# Point mutations in a minibinder against a DUF3757 domain-containing protein

The target was a DUF3757 domain-containing protein.

Target sequence: MIRPLTPLILAGMLLPPAAADASGKQPAQDAARCPAPETVHYEAGRYRAPVRLDVGSGSGVWASTLQPNAGSPRHFSSALYYGTLAAAAPSTGVLVNCSYALHGGTEVDLAYFDRQTPDTQRNLIITLQRPSRWQLDQAPAPGQDQFYACSRSEDIRSAADCAFEPLRLE

Starting binder sequence: MIRVIEFEVERSGRYSRVIRIVYDEDTGHFRVHYIVRDERGRIRVDLFEVRNLEELLELLRELAR

Modelled complex:
């Protein structure tokens, strides 16, 4: 008995193929993004969100520094990246944080933390899915690494617009 | 209004230490990113938030040590 489930099965086949054989680098992954603001909650002095990434040992948590509660998130504001940006080649750098506007009027930054030791930040190394959406944050500084932000605007409405590909944890 | 200042505390070969400061004029708060790249090229990021200039100066004194 054959079921017409082809469209559903094909959605699962959109995963990028594993192509890299270089040591110290994970295979290509599905696009990832900063947590949706609805998943960000204030608990025990920090803003936190769950994370599921196929790098390292599996998953960790997005978390802020200790700070007062300034209300729940209103919306995603930006993602911040520090690294290289090349027009013709994959970028490589660290996802510094995901930022959210809060109903109390301030912004909060969440970084990736190790699930087993939640006070120990793990550096999430990424490549940018759509580099043109990431803009130099300031005038170029000396050296090859720069801060780039993918920030809320008319064309960037949610964390999905700032997608990235996780490469590894460091 | 948000103001951003970035500066390199130290650089030697592949090693670097960078501080990025974000000032929110509406709240008077500072958000600080401290990024260290070691000689092997690995990156560490620390995040801080301080509530006023005096706290910022203390933090910067410790980070720039």
């Amino acid at each position: 008995m054959i079921r017409p489930l082809t469209p559903l099965i094909l959605a699962g086949m959109l995963l990028p193929p594993a192509a890299a054989d270089a040591s110290g680098k994970q295979p290509a992954q599905d696009a990832a993004r900063c947590p949706a603001p609805e998943t960000v909650h204030y608990e025990a002095g920090r803003y936190r969100a769950p994370v599921r990434l196929d790098v390292g040992s599996g998953s960790g948590v997005w978390a802020s520094t200790l700070q007062p509660n300034a209300g729940s998130p209103r919306h995603f504001s930006s993602a911040l990246y520090y690294g290289t940006l090349a027009a013709a080649a994959p970028s490589t750098g660290v996802l510094v944080n995901c930022s959210y506007a809060l109903h109390g009027g301030t912004e909060v930054d969440l970084a990736y933390f190790d699930r087993q030791t939640p006070d120990t930040q793990r550096n999430l190394i990424i490549t940018l899915q759509r580099p043109s959406r990431w803009q130099l944050d300031q005038a170029p500084a000396p050296g090859q690494d720069q801060f780039y932000a993918c920030s809320r605007s008319e064309d960037i409405r949610s964390a999905a617009d700032c997608a990235f590909e996780p490469l590894r944890l460091e | 209004m948000i103001r951003v200042i970035e500066f390199e505390v130290e650089r030697s070969g592949r090693y670097s230490r960078v501080i990025r400061i974000v000032y929110d004029e509406d709240t008077g708060h500072f958000r600080v990113h401290y990024i260290v790249r070691d000689e092997r090229g690995r990156i560490r990021v620390d995040l801080f938030e301080v509530r006023n200039l005096e706290e910022l100066l203390e933090l910067l004194r410790e980070l720039a040590r």

All structures and binding outcomes described here are computational predictions, and none was measured.

## L47→E

The first mutant, L47→E in strand 4 of the binder, was predicted to bind worse than the starting design, which remained the parent sequence. L47 had made only glancing contact with target T65, V96, N97, D109 and A111. The mutant could not be placed reliably on the target, so its contacts were unknown. A glutamate here would bring a negative charge close to target D109 and the nonpolar V96 and A111, which may explain the loss.

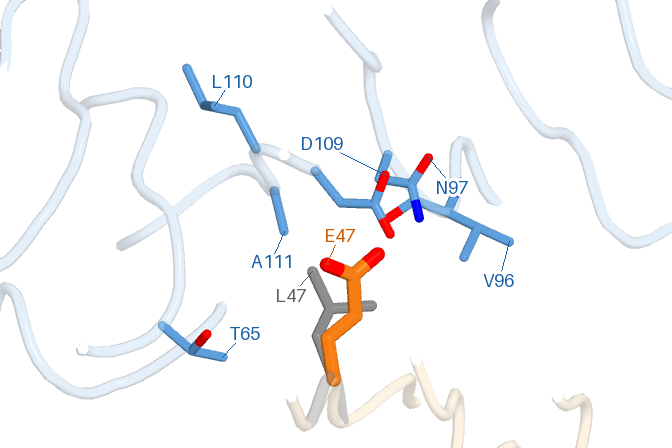
Close-up of L47→E laid onto the parent's pose, with the old side chain in gray, the new one in orange, and target residues including V96, N97 and D109 in blue. Here and below, any dashes link polar atoms that lie close in one sampled model; the discussion ignores those that don't recur across predictions.

## I43→V

Predicted binding was reduced by I43→V, also in strand 4. The isoleucine had rested against target V94 while its backbone formed a hydrogen bond with target N123. No dependable binding mode emerged for the mutant. Valine keeps the backbone groups and the β-branch but is one carbon smaller, so poorer packing against V94 was the likeliest cause.

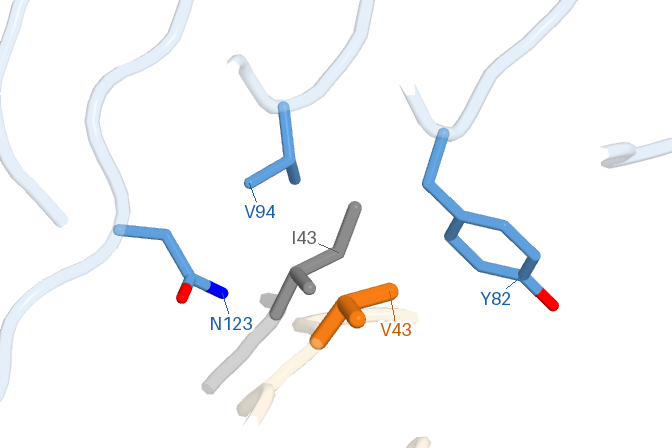
The I43→V site with target Y82, V94 and N123.

## R20→H

In strand 2, R20→H produced a large predicted loss. R20 had both packed against target L80 and F147 and formed a salt bridge with target D137. The mutant's placement was uncertain, but histidine is shorter and mostly neutral, so it probably could not reproduce this combination of reach and charge.

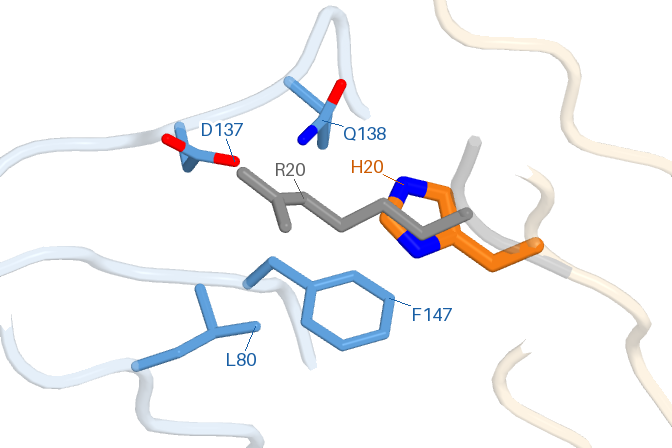
R20→H shown with target L80, D137, Q138 and F147.

## V45→T

The strand 4 mutant V45→T underperformed the parent sequence in silico. V45 had made backbone hydrogen bonds to target Q121 and N123. Threonine could in principle keep these, and the mutant gave no trustworthy complex, so the contacts did not explain the result. One possibility was that a hydroxyl in place of a methyl group was poorly suited to the nearby target V94 and V96.

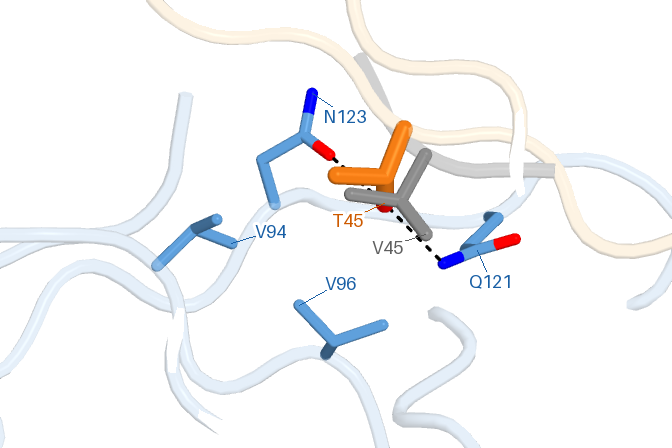
V45→T alongside target V94, V96, Q121 and N123.

## I35→F

The mutation I35→F, in strand 3, was predicted to destabilize the complex. I35 had lain against the aromatic rings of target Y82 and F147, whereas the phenylalanine's contacts could not be established. Both side chains are hydrophobic, which pointed to shape as the problem: a rigid ring may not fit where the compact, branched isoleucine did.

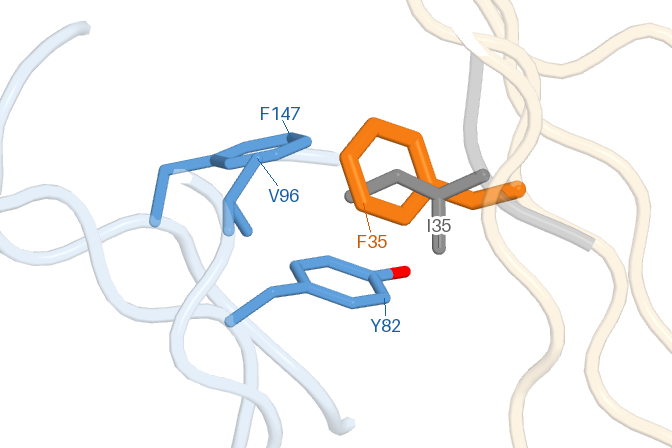
View of I35→F with target Y82, V96 and F147.

## R31→Y

A predicted loss followed R31→Y in strand 3. The arginine had formed salt bridges with target E107 and D109 and had also packed against D109. The mutant had no well-defined position on the target. Tyrosine can donate a hydrogen bond, but it lacks the positive charge that presumably matched this acidic pair.

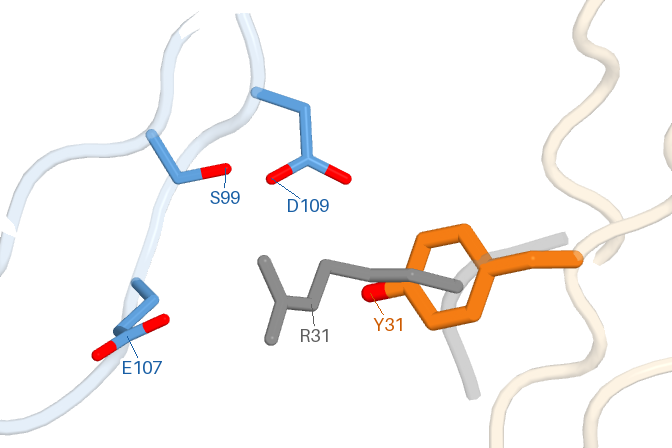
R31→Y next to target S99, E107 and D109.

## E6→Y

With E6→Y in strand 1, predicted binding was essentially unchanged, and the parent sequence was retained. E6 had packed against target Q138 and F147 while lying close to the like-charged target D137. Tyrosine kept that packing and removed the charge. The repulsion may therefore have cost little, or its relief was offset by some other effect.

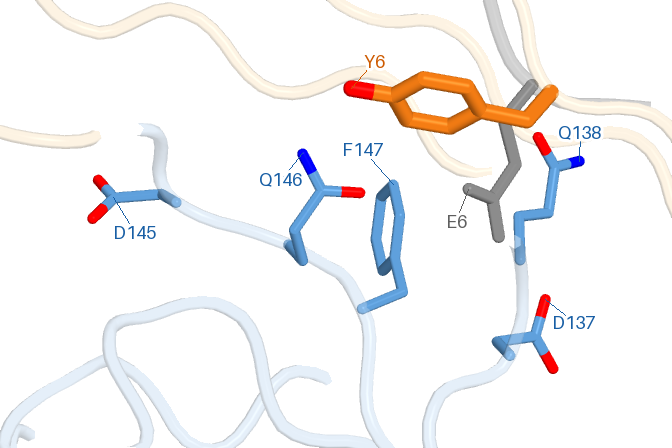
The E6→Y site with target residues including D137, Q138 and F147.

## R31→N

The R31→N mutant was predicted to bind worse. It gave up the arginine that had paired with target E107 and D109, and no reliable arrangement of the complex was found. Since a small amide and a large aromatic had both underperformed at this position, the missing charge was a more plausible cause than size alone.

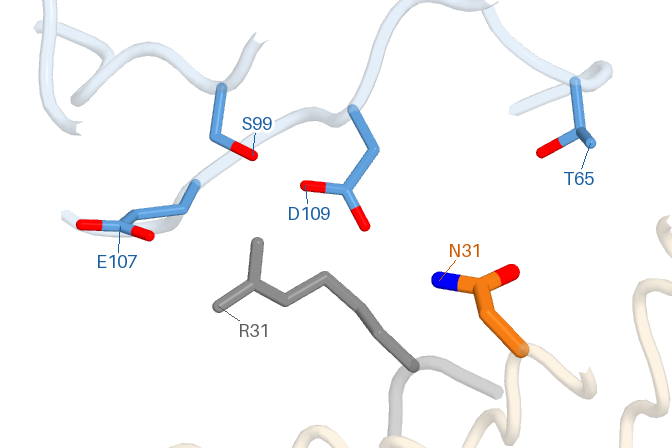
R31→N shown with target T65, S99, E107 and D109.

## D46→E

In strand 4, D46→E gave a large predicted gain, and this mutant became the parent sequence. D46 had only brushed target Q121, and E46 made no persistent contact with the target. The backbone hydrogen bond from binder V45 to target Q121 was also lost. The contacts thus did not account for the gain. Glutamate is generally better suited to β-strands than aspartate, so the benefit may have come through the binder's own fold.

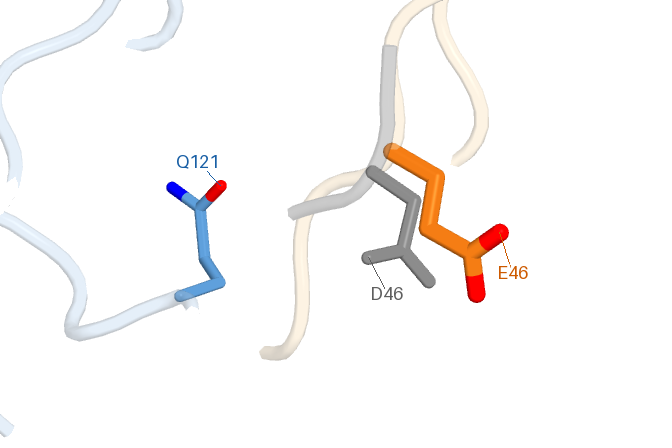
Close-up of D46→E and target Q121.

## R20→E

Relative to the new parent sequence, R20→E was predicted to bind far worse. The mutation reversed the charge of the residue that had paired with target D137 and lain across target L80 and F147. Although the new contacts were unresolved, trading a salt bridge for likely repulsion, with a shorter chain for packing, would be consistent with the outcome.

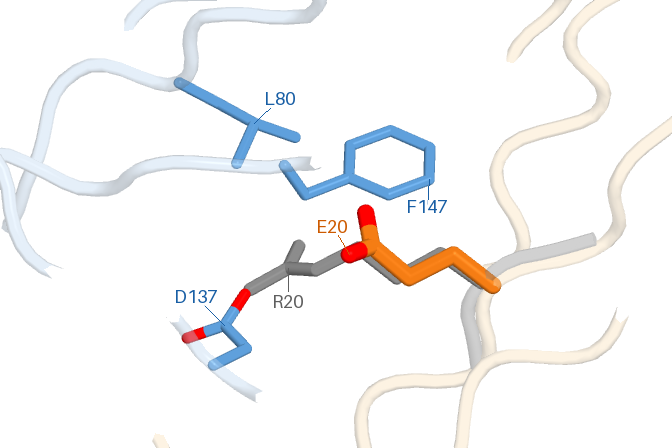
R20→E laid onto the parent's pose, with target L80, D137 and F147.

## H29→K

The strand 3 mutant H29→K performed about as well as the parent sequence in silico and was not carried forward. H29 had packed against target T106, while the lysine only grazed target Q67, T106 and E107. It formed no salt bridge with E107, suggesting that a positive charge merely near an acidic residue added little.

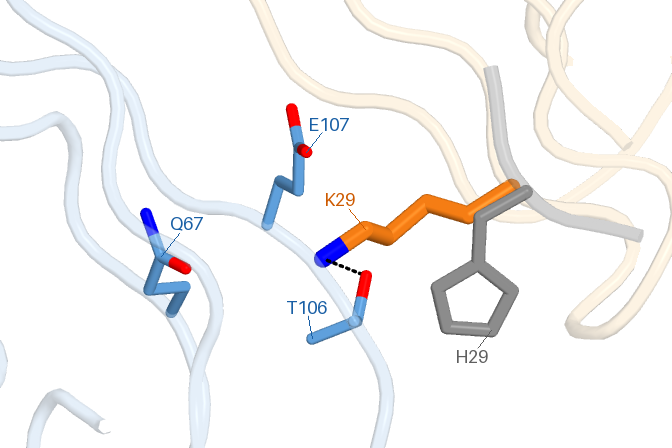
H29→K alongside target Q67, T106 and E107.

## R20→K

Predicted binding was sharply reduced by R20→K. Lysine preserved the charge with which arginine had engaged target D137, yet the mutant could not be positioned with any certainty. Charge alone therefore seemed insufficient. Arginine's longer reach and flat guanidinium group may have allowed it to pair with D137 while also packing against target L80 and F147.

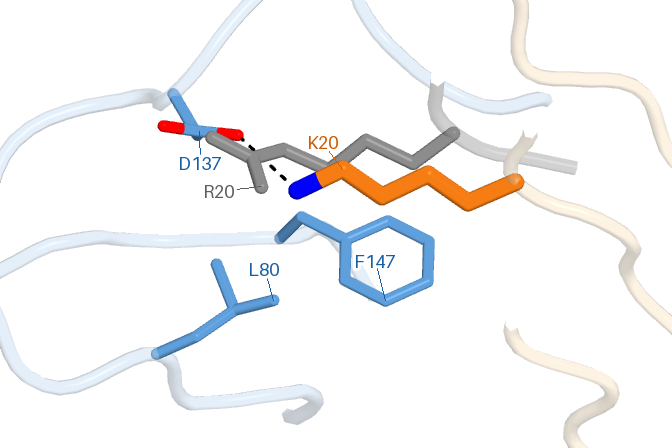
View of R20→K with target L80, D137 and F147.

## S16→W

The mutation S16→W, in strand 2, was predicted to destabilize the complex substantially. S16 had made no lasting contact with the target, whereas the tryptophan packed against target Y82. Binder R42 gained packing against target E170, and binder V45 recovered its backbone hydrogen bond to target Q121. However, binder H33 lost its packing against target L80, and binder R37 lost its salt bridge with target D145. The bulky ring may have shifted the interface, displacing contacts worth more than those it added.

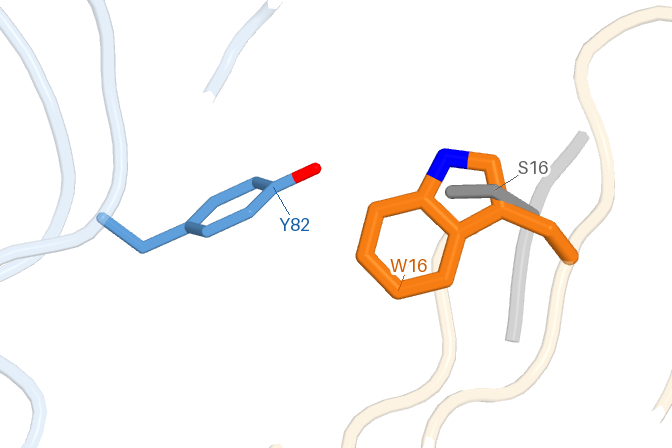
Close-up of S16→W and target Y82.

## L47→W

A large predicted loss accompanied L47→W. Leucine had lightly touched the target surface around T65, D109 and A111, and the tryptophan mutant yielded no credible bound structure. The indole may have been too large for the space. Together with L47→E, this suggested that even a lightly contacting position could be intolerant of negative charge or added bulk.

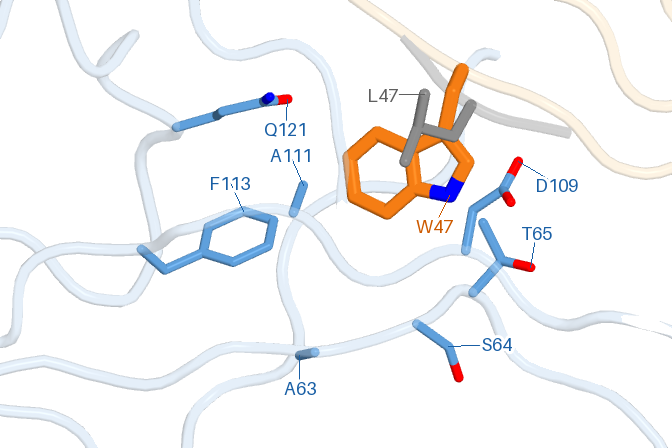
L47→W among target residues including T65, D109, A111 and F113.

## R20→N

The R20→N mutant underperformed by a wide margin in silico. Its contacts could not be assigned, but asparagine is neutral and probably too short to span target L80, F147 and D137 as arginine had. Histidine, glutamate and lysine had also given large predicted losses, supporting the inference that this site depended on both the charge and the shape of arginine.

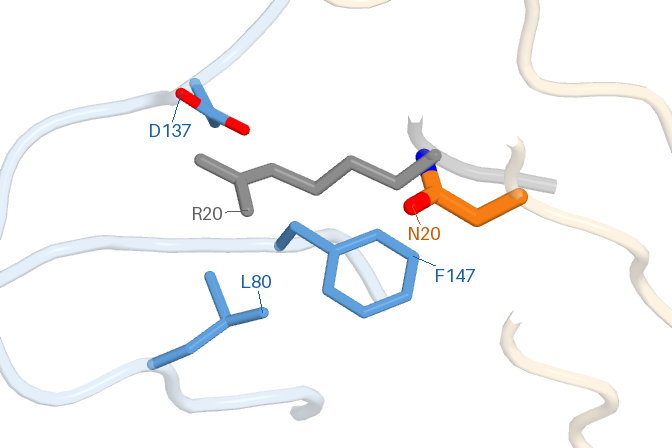
The R20→N site with target L80, D137 and F147.

## I2→Q

Predicted binding was improved by I2→Q in strand 1, and the mutation joined D46→E in the parent sequence. I2 had no consistent target contact, while the glutamine formed a hydrogen bond with target E107. Elsewhere, binder V45 regained its backbone hydrogen bond to target Q121 but stopped packing against target V94. An amide donor suits a carboxylate, so the new bond to E107 plausibly contributed to the gain.

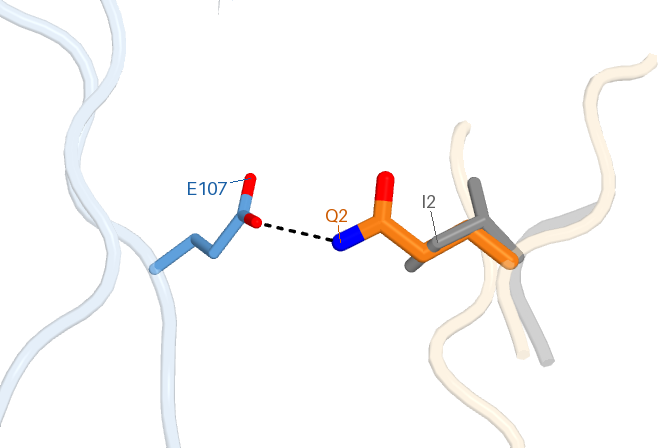
I2→Q shown with target E107.

## E49→K

The strand 4 mutation E49→K was predicted to stabilize the complex and was kept. E49 had only skimmed target Q67 and E107. The lysine formed hydrogen bonds with target Q67, T106 and the backbone of E107, and it packed against T106. Binder H29 switched from packing against T106 to hydrogen bonding with it, and binder H33 gained packing against target F147. The gain probably reflected replacing a carboxylate beside an acidic patch with a long hydrogen-bond donor, although no new salt bridge appeared.

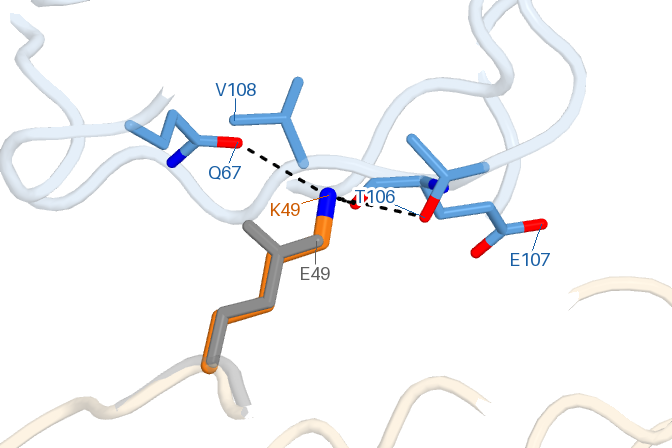
E49→K next to target Q67, T106, E107 and V108.

## I2→Q, D46→E and E49→K combined

The best design carried I2→Q, D46→E and E49→K. It was predicted to bind far better than the starting design, and its interface was modelled with confidence.

Final binder sequence: MQRVIEFEVERSGRYSRVIRIVYDEDTGHFRVHYIVRDERGRIRVELFKVRNLEELLELLRELAR

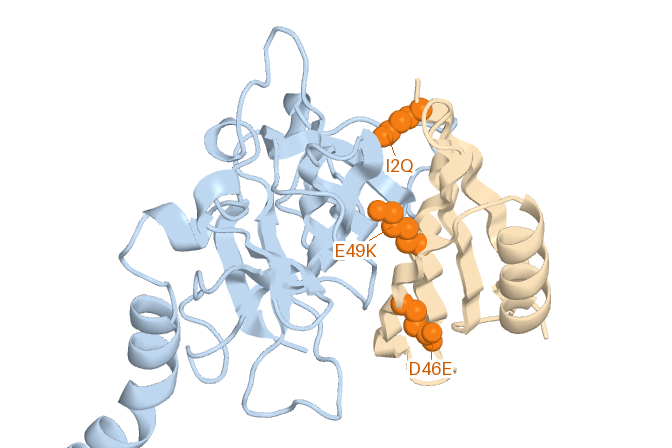
The whole final complex, with the target in pale blue, the binder in pale orange, and the side chains from I2→Q, D46→E and E49→K as orange spheres.

The predictions favored a binder sheet that covered target L80, Y82 and F147 with V18, I35, R20 and H33, the last also hydrogen bonding to target N97 and D109. Around this hydrophobic patch, binder arginines met the target's acidic residues: R20 paired with D137, R31 with E107 and D109, and R37 with D145. In strand 4, binder I43 added packing against target V94 and a backbone hydrogen bond to target N123. Binder V18, H33 and R37 were never mutated, so their roles rested on modelled contacts alone.

Near target Q67, T106 and E107, the predictions preferred long hydrogen-bond donors, namely glutamine at binder position 2 and lysine at 49. They also preferred glutamate to aspartate at 46, for reasons the contacts did not reveal, and tolerated tyrosine at 6 and lysine at 29. They argued against replacing R20, even with lysine, removing the charge at 31, shortening I43, and placing threonine at 45 or glutamate at 47. Aromatic bulk at binder positions 16, 35 and 47 was likewise disfavored, even where it added a contact.